Designing a nanobody against YwpF

A glutamate sits on a strand of YwpF, a protein from Bacillaceae, amid a mix of charged, aromatic and aliphatic side chains. This patch is the site our nanobody addresses. All structures and binding outcomes here are predictions, untested by experiment.

The target sequence, possibly a single domain, is: MKTFRLISLEIVEENGLKHIELVDGLIINKEDDQNTWLIEVYTTPTNFEFFEKALQSQQEFIVRAVISKEDNDPVSFHIKARSVRKLETNISIMLQGTLKRTSRKNYAELLLKDLMDKGFSGDTLLNEFKEKLKNKPYLTPPSNTSTFSEGSVGM

The starting nanobody is: QVQLQESGGGLVQAGGSLRLSCAASGRTDDINNMGWFRQAPGKEREFVAAIRFIDDRTYDADSVKGRFAISRDNAKNTVYLQMNSLKPEDTAVYYCAASQLYLGPLKLERVDYWGQGTQVTVSS

Computed backbone of the complex, before any changes:
């Protein structure tokens, strides 16, 4: 087994990322035959209802985690909630799943392409690229010819 | 469904040593942290030391750092607290504690199972 610091955690939702406030956290690679990963999340009570519903429905997520160091690229996992425990002050959530592999040969190029596909251009593109490269957000895989329809904001 | 049994407490003179043991029995497969808390009369239960099973990382309270050492028998669900250079202020009931959670250090609110406690008395 190998353990890693959990620096940040985000849930991938239909049209965005849900940031999960961490009081503390731990990532565990079990190094077993099923390539199992565990994520223990110690967070504020405001997240209880979300994760309790997810546990009851056996909902599967994609999550994005920054591991070990703040400036590392985010890593994605396919997970389910395995337990949600309400404690006196905070809550503890156990997530279980597998690593979602993505190519990382050219993260900056992929980020730039993603922003351009979302309709960013000019100075807006540059500013967003700089900010997101610093934060290293999860890149949504391109869907088959799905049109990015941010509308006619005009850039 | 998990029972914790402490042993090794007793009376010792200041500057002396004791070794506490805690054996876990029952459904022990889901224990991921074990450690020690202590409670002196009229005081709240306080953290002493813990060991995280996943990587054997240890945690010590500042008040015992360098004097107490926690260790684990890898073949058994048993942890030990080696207590050296004992002081009268170490006099307390020492409780073994266990948690199903992986995250360390072991905190009071994250303890799932408690032992009955063993008295340690340090005379001057």
């Amino acid at each position: 087994m190998k353990t890693f610091r959990l620096i940040s955690l985000e849930i991938v939702e239909e049209n965005g990322l849900k940031h999960i406030e961490l009081v503390d956290g731990l990532i565990i690679n079990k190094e077993d035959d099923q390539n199992t990963w565990l994520i223990e999340v110690y967070t504020t009570p405001t997240n209880f209802e979300f994760f309790e519903k997810a546990l009851q429905s056996q909902q599967e997520f994609i999550v994005r985690a920054v591991i070990s160091k703040e400036d590392n690229d985010p890593v994605s996992f396919h997970i389910k909630a395995r337990s949600v425990r309400k404690l006196e002050t905070n809550i503890s959530i156990m997530l279980q799943g597998t690593l979602k592999r993505t190519s990382r040969k050219n993260y900056a190029e992929l980020l730039l392409k993603d922003l351009m596909d979302k309709g960013f251009s000019g100075d807006t593109l540059l500013n967003e690229f700089k900010e997101k490269l610093k934060n290293k957000p999860y890149l949504t895989p391109p869907s088959n010819t799905s049109t990015f329809s941010e509308g006619s904001v005009g850039m | 469904q998990v029972q914790l049994q402490e042993s090794g407490g007793g009376l010792v003179q200041a500057g002396g040593s004791l070794r506490l043991s805690c054996a876990a029995s029952g459904r022990t497969d889901d224990i991921n942290n074990m450690g020690w808390f202590r409670q002196a009369p009229g005081k709240e239960r306080e953290f002493v030391a813990a060991i995280r099973f996943i990587d054997d990382r240890t945690y010590d309270a500042d008040s015992v750092k360098g004097r107490f050492a926690i260790s684990r028998d890898n073949a058994k669900n048993t942890v030990y607290l080696q207590m050296n250079s004992l002081k009268p202020e170490d006099t307390a009931v020492y409780y073994c504690a266990a948690s199903q959670l992986y995250l360390g250090p072991l905190k009071l609110e994250r303890v799932d199972y408690w032992g009955q406690g063993t008295q340690v008395t340090v005379s001057s």

Numbering runs sequentially along each chain, without an antibody scheme. Mutations are always in the binder, and each variant is made from the best design so far, the reference.

At the start, the binder's CDR3 lies against the target's strands, with the backbone of residues 102 and 103 hydrogen-bonded to that glutamate, Glu40. Binder Asp112 pairs with target Arg85, while CDR2 meets target Met1, Thr3 and Ile28.

Does the I54V, E109D variant weaken or strengthen association with the target? Result: It is predicted to strengthen it, and becomes the reference. Both side chains lose a carbon. Binder Val54 keeps the isoleucine's contacts. Binder Asp109 gives up the glutamate's hold on target Tyr42, Leu87 and Thr89, but still bonds to the backbone of Glu88, despite their like charges. Elsewhere, binder Leu103 trades target Tyr42 for Leu26 and Glu40, and binder Arg110 gains a backbone bond to target Arg85. The loop may simply settle better.

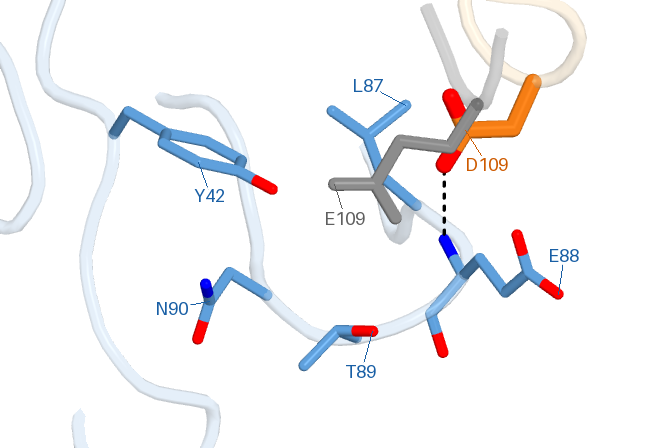
E109D near target Tyr42, Glu88 and Thr89, with the old side chain gray, the new one orange and target residues blue. Only one of the repeated predictions is pictured each time, with dashes for its possible hydrogen bonds; a bond that most other predictions lack is treated as absent in the text.

How do R52Q and Y102F alter recognition of the target? Result: Predicted recognition worsens sharply. In CDR2, Gln52 drops the arginine's charge and only grazes target Leu26. Binder Phe102 lacks the tyrosine's hydroxyl but keeps its contacts, while binder Arg110 lets go of target Arg85 and Leu87. The blame cannot be assigned to either mutation alone.

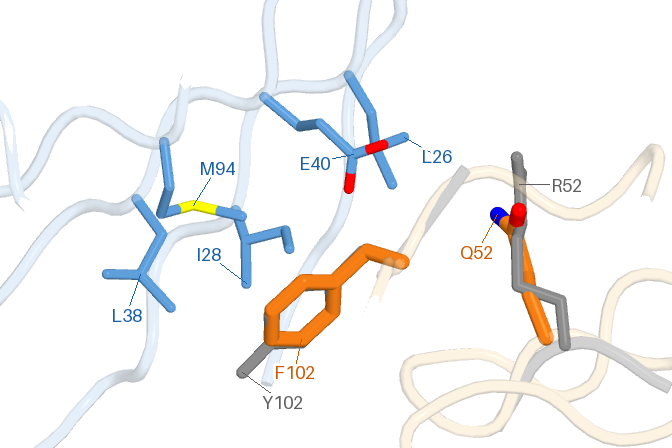
Y102F and R52Q with target Leu26, Ile28, Leu38 and Met94.

How does the L103M, D109N, V111F variant fare against the reference? Result: It fares far worse in the prediction. Binder Met103 keeps the leucine's contacts and adds target Tyr42. Neutral Asn109, however, loses the bond to the backbone of target Glu88, and bulky Phe111 finds no lasting partner where valine brushed target Arg85. Removing a like charge evidently does not guarantee a gain.

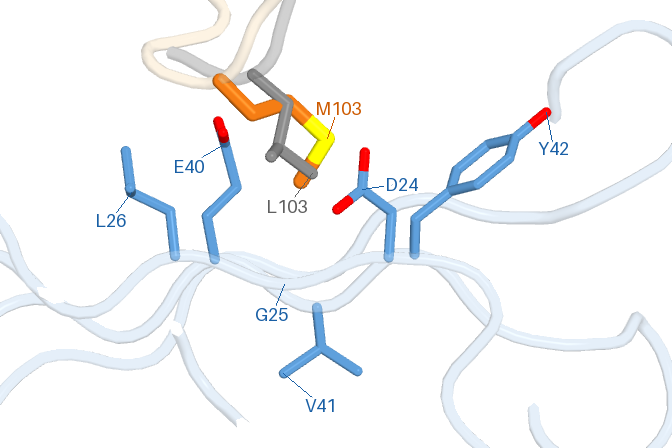
L103M among target Asp24, Leu26, Glu40 and Tyr42.

In what direction, if any, would L101E, Y102W and D109E move binding? Result: Downward, by the calculation. Binder Glu101 forms a salt bridge with target Arg85 and a hydrogen bond with Ser92, but sits close to acidic Glu40. The larger Trp102 reaches target Ile39 and Arg82, and Glu109 regains target Tyr42. Repulsion from Glu40 may outweigh these new contacts.

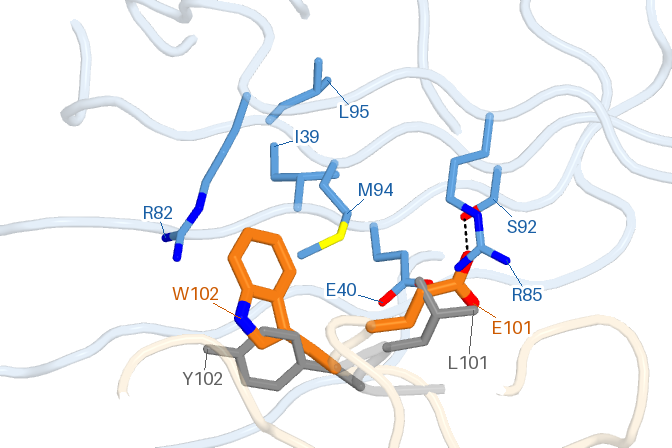
Y102W and L101E with target Glu40, Arg82, Arg85 and Met94.

Following Y102Q, L103M and D112E, how does the binder compare with the reference? Result: It is predicted to bind better, and all three are carried forward. Binder Gln102 gives up the ring's packing on target Leu38 and Met94, but keeps Ile28 and the backbone bond to Glu40. Flexible Met103 extends to target Tyr42. The longer Glu112 retains the salt bridge to target Arg85 and also rests on Leu87. The added reach plausibly helps, though no mutation is isolated.

In this new reference, binder Arg52 bonds to target Thr3, and Asp109 to target Tyr42 instead of Glu88. Binder Leu101 lies against target Glu40, Tyr42 and Leu87, and binder Arg110 forms a salt bridge with target Asp24.

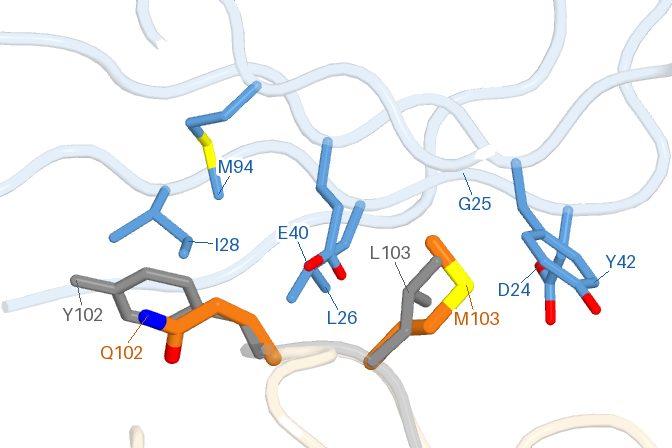
L103M and Y102Q with target Leu26, Ile28, Glu40 and Tyr42.

Do D30S and G104F reduce affinity for the target? Result: Yes, predicted affinity decreases. Position 30, in CDR1, has no stable contact before or after, and Phe104 loses the glycine's faint touch on target Asp24. Binder Arg52 and Val54 slip off target Thr3, and Val54 off Ile28, which suggests an indirect effect.

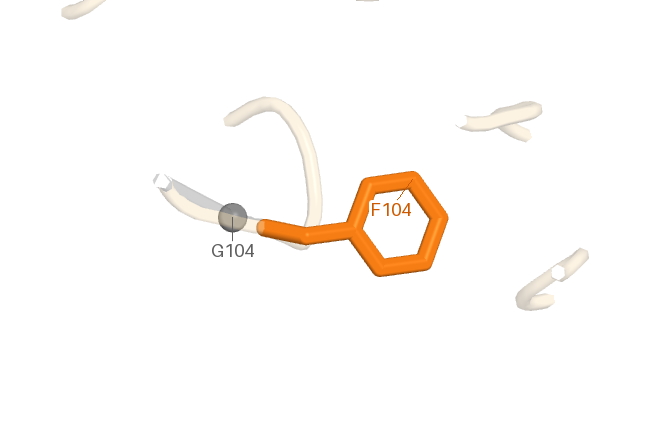
G104F, with no target residue close enough to draw.

Does the D55E, L101E, R110L variant weaken or strengthen association? Result: It weakens it greatly in the model, leaving no reliable pose. The mutations lengthen the acid that bonded to target Thr3, put a negative charge where leucine met target Glu40, and remove the partner of target Asp24. Any of these could contribute.

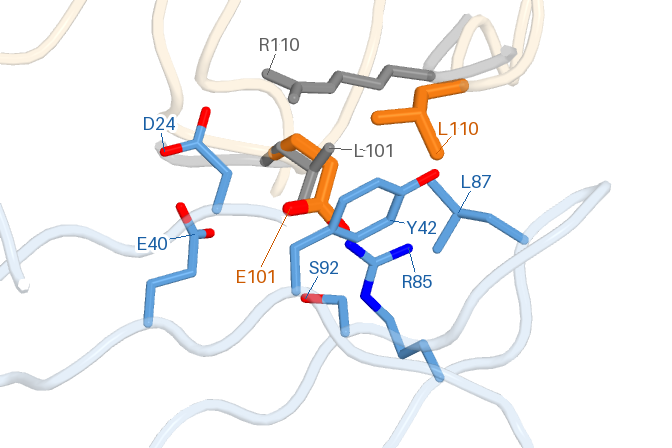
L101E and R110L laid onto the earlier design's pose, near target Asp24, Glu40 and Tyr42.

How do L101I, Q102Y and E112L alter recognition? Result: Computed recognition worsens. Binder Ile101, branched nearer its backbone, keeps target Leu87 but loses Glu40 and Tyr42. Binder Tyr102 recovers target Met94. Binder Leu112 still touches target Arg85 but cannot pair with its charge. The lost packing and salt bridge are the likely costs.

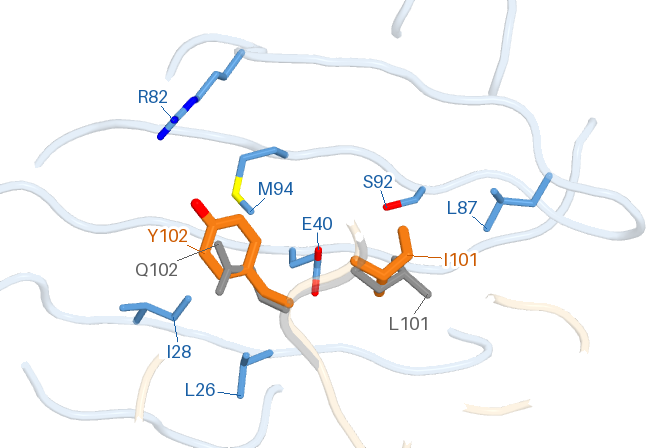
Q102Y and L101I with target Ile28, Glu40, Leu87 and Met94.

How does the R52E, D55V, D109K variant fare? Result: It is predicted to fare far worse, with no dependable placement on the target. Binder Arg52 and Asp55 both bonded to target Thr3, and Asp109 to target Tyr42. Two charge reversals and a nonpolar valine probably undo these anchors at both ends of the site.

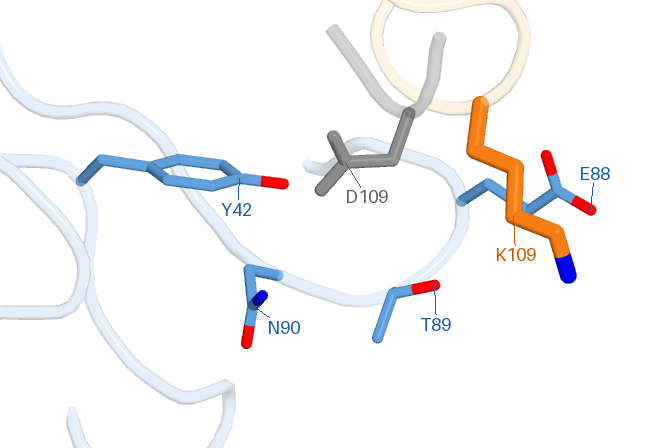
D109K near target Tyr42, Glu88 and Thr89.

Which way, if any, would Q102Y, M103I and E112D move binding? Result: Downward, as modelled. Binder Tyr102 again reaches target Met94, but the shorter, branched Ile103 loses target Leu26 and Tyr42. Binder Asp112 keeps the salt bridge while falling short of target Leu87, and binder Arg52 releases target Thr3. Reach appears to matter at 103 and 112.

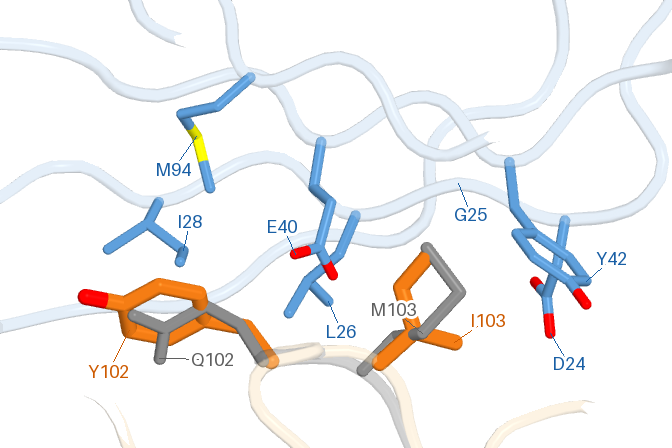
M103I and Q102Y with target Leu26, Glu40, Tyr42 and Met94.

Following D29F and L108G, how does the binder compare? Result: It is expected to bind comparably, and the reference stays. Binder position 29 makes no lasting contact as either residue, and Gly108 merely skims target Glu88 where leucine had no steady partner. Both lie outside the main interface, which may explain the tolerance.

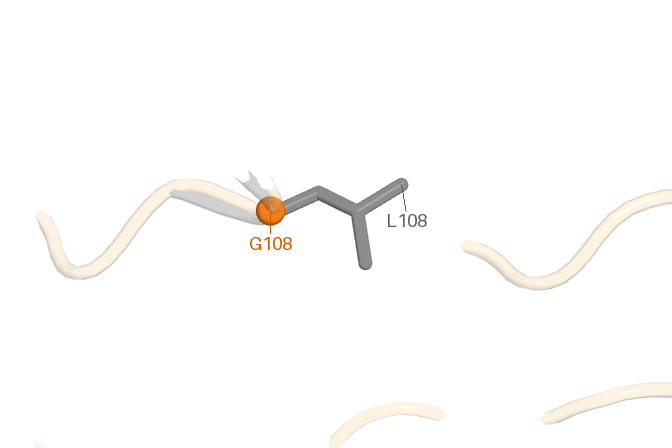
L108G, with no target residue near enough to show.

Do L101A, D109T and E112R reduce affinity? Result: Yes, predicted affinity falls steeply, and no trustworthy pose emerges. Alanine removes most of the side chain that met target Glu40, Tyr42 and Leu87, and threonine replaces the acid bonded to target Tyr42. Binder Arg112 would set a positive charge against target Arg85, a likely source of repulsion.

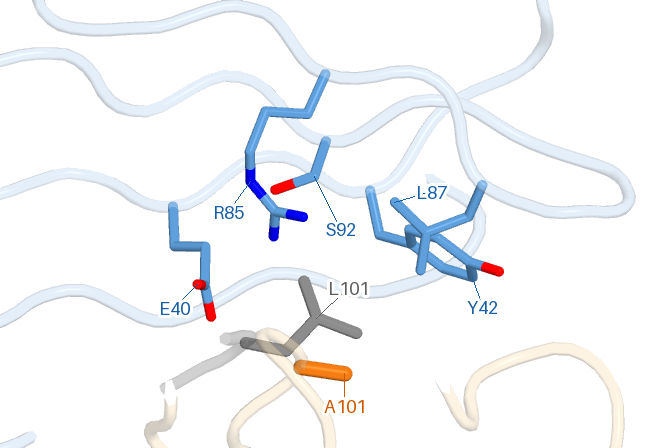
L101A laid onto the earlier design's pose, near target Glu40, Tyr42 and Leu87.

Does the D109T, R110K, E112L variant weaken or strengthen association? Result: Modelled association is much weaker, and the pose is unresolved. Lysine keeps a positive charge for target Asp24, though without arginine's flat, multiply bonding tip. The acids that held target Tyr42 and Arg85 also go, so we cannot judge lysine alone.

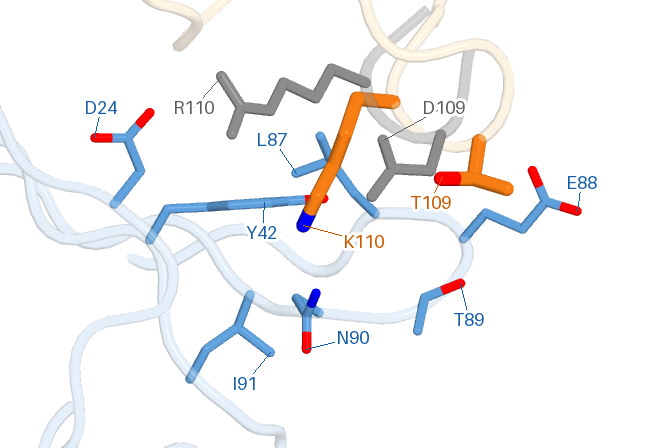
R110K and D109T laid onto the earlier design's pose, near target Asp24, Tyr42 and Thr89.

How do D55E, M103W and R110Y alter recognition? Result: Predicted recognition worsens greatly, with no convincing complex. Rigid tryptophan may not fit where methionine lay among target Leu26, Glu40 and Tyr42. Tyrosine cannot replace the salt bridge to target Asp24, and the longer Glu55 may miss target Thr3.

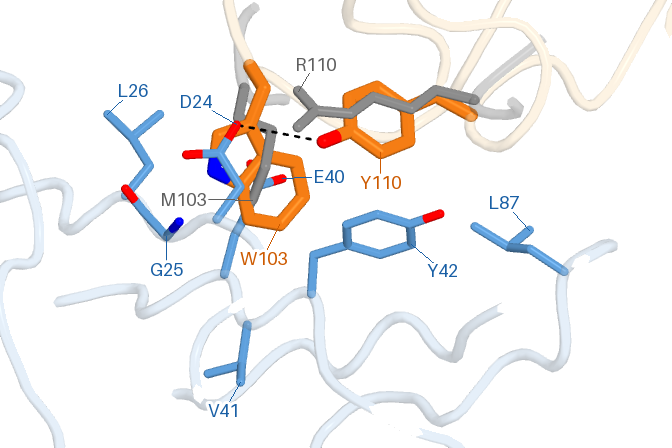
M103W and R110Y with target Asp24, Leu26, Glu40 and Tyr42.

How does the L101V, D109L, R110Y variant fare? Result: Far worse by prediction, without a credible pose. Valine shortens the binder's reach at 101, leucine cannot hydrogen-bond to target Tyr42 through its side chain, and target Asp24 loses its counter-charge. Greasier side chains seem a poor trade for these polar links.

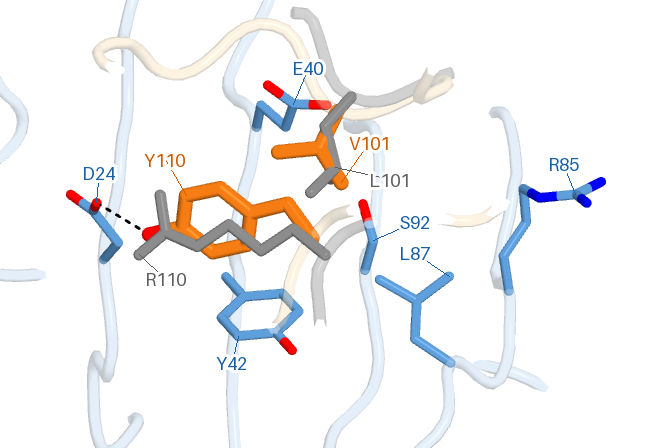
L101V and R110Y with target Asp24, Tyr42 and Leu87.

In what direction, if any, would Q100D, L101Y and R110S move binding? Result: Steeply downward in the computation, with the binder's position uncertain. Aspartate might suit target Arg85, on which binder Gln100 rested. But tyrosine may crowd the leucine's space, and small, neutral serine gives up the arginine's packing on target Tyr42 and its bridge to Asp24.

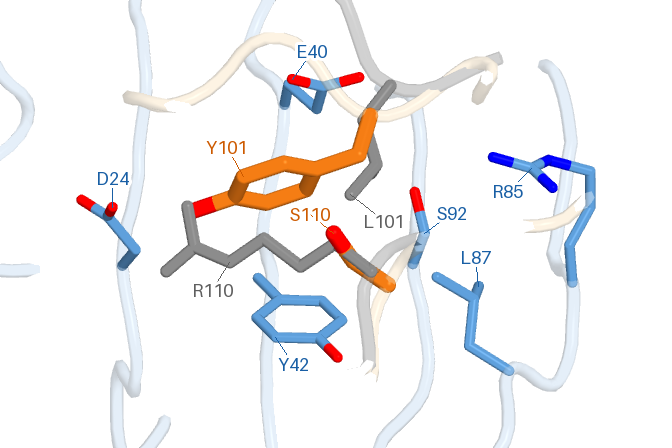
L101Y and R110S laid onto the earlier design's pose, near target Asp24, Glu40 and Tyr42.

Following D30S, G104F and L108G, how does the binder compare? Result: It is predicted to bind better, and becomes the reference. Binder Ser30 and Phe104 have no stable target contact, and Gly108 only brushes target Glu88. Neighbouring Asp109 shifts to rest on target Glu88 and Thr89 and bond to Thr89, its link to Tyr42 now a backbone one, while binder Leu101 leaves Tyr42. D30S with G104F was worse without L108G, and L108G with D29F changed little. Glycine may let the loop accommodate phenylalanine, though the contacts do not establish this.

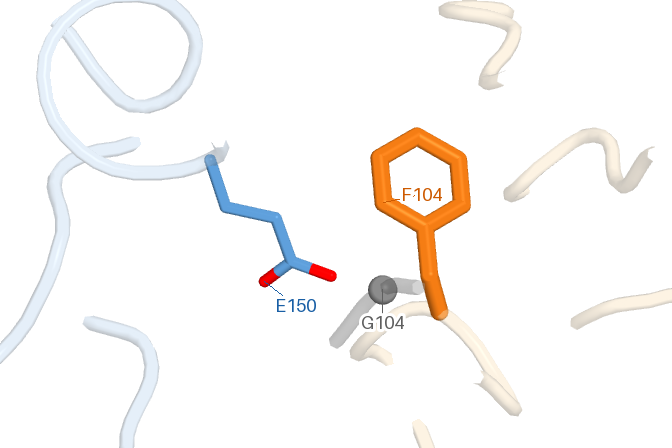
G104F near target Glu150, with the old binder laid onto the new pose.

This last variant is the best overall, predicted to bind far better than the start and with a confidently modelled interface. It carries D30S, I54V, Y102Q, L103M, G104F, L108G, E109D and D112E.

Its sequence is: QVQLQESGGGLVQAGGSLRLSCAASGRTDSINNMGWFRQAPGKEREFVAAIRFVDDRTYDADSVKGRFAISRDNAKNTVYLQMNSLKPEDTAVYYCAASQLQMFPLKGDRVEYWGQGTQVTVSS

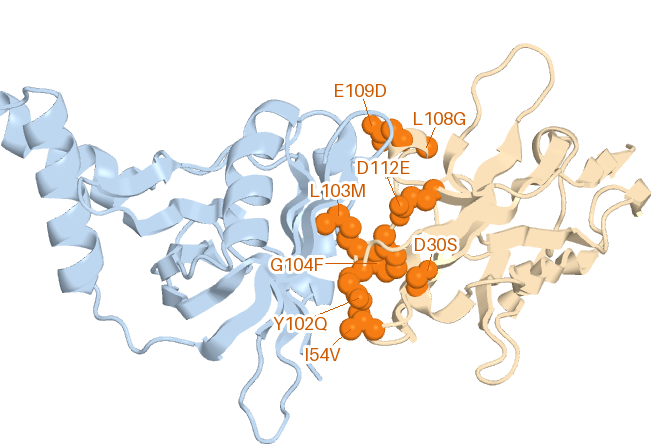
The final complex, target pale blue and binder pale orange, with side chains that differ from the start as orange spheres.

What does this target want? The predictions favor a CDR3 whose backbone at 102 and 103 bonds to target Glu40, with leucine at 101, glutamine at 102 and a long, flexible methionine at 103. Around that core they favor Arg110 for target Asp24, Glu112 for target Arg85 and Leu87, and a short acid at 109 beside target Thr89. In CDR2, they favor Arg52 and Asp55 bonded to target Thr3, with a small hydrophobe at 54 against target Met1 and Ile28.

They disfavor an acid at 101, branched or bulky replacements at 101 and 103, and losing the charges at 109, 110 and 112. These changes were all tried in combination, so each preference remains an inference, and a mutation that fares poorly in one setting can belong to a better design in another.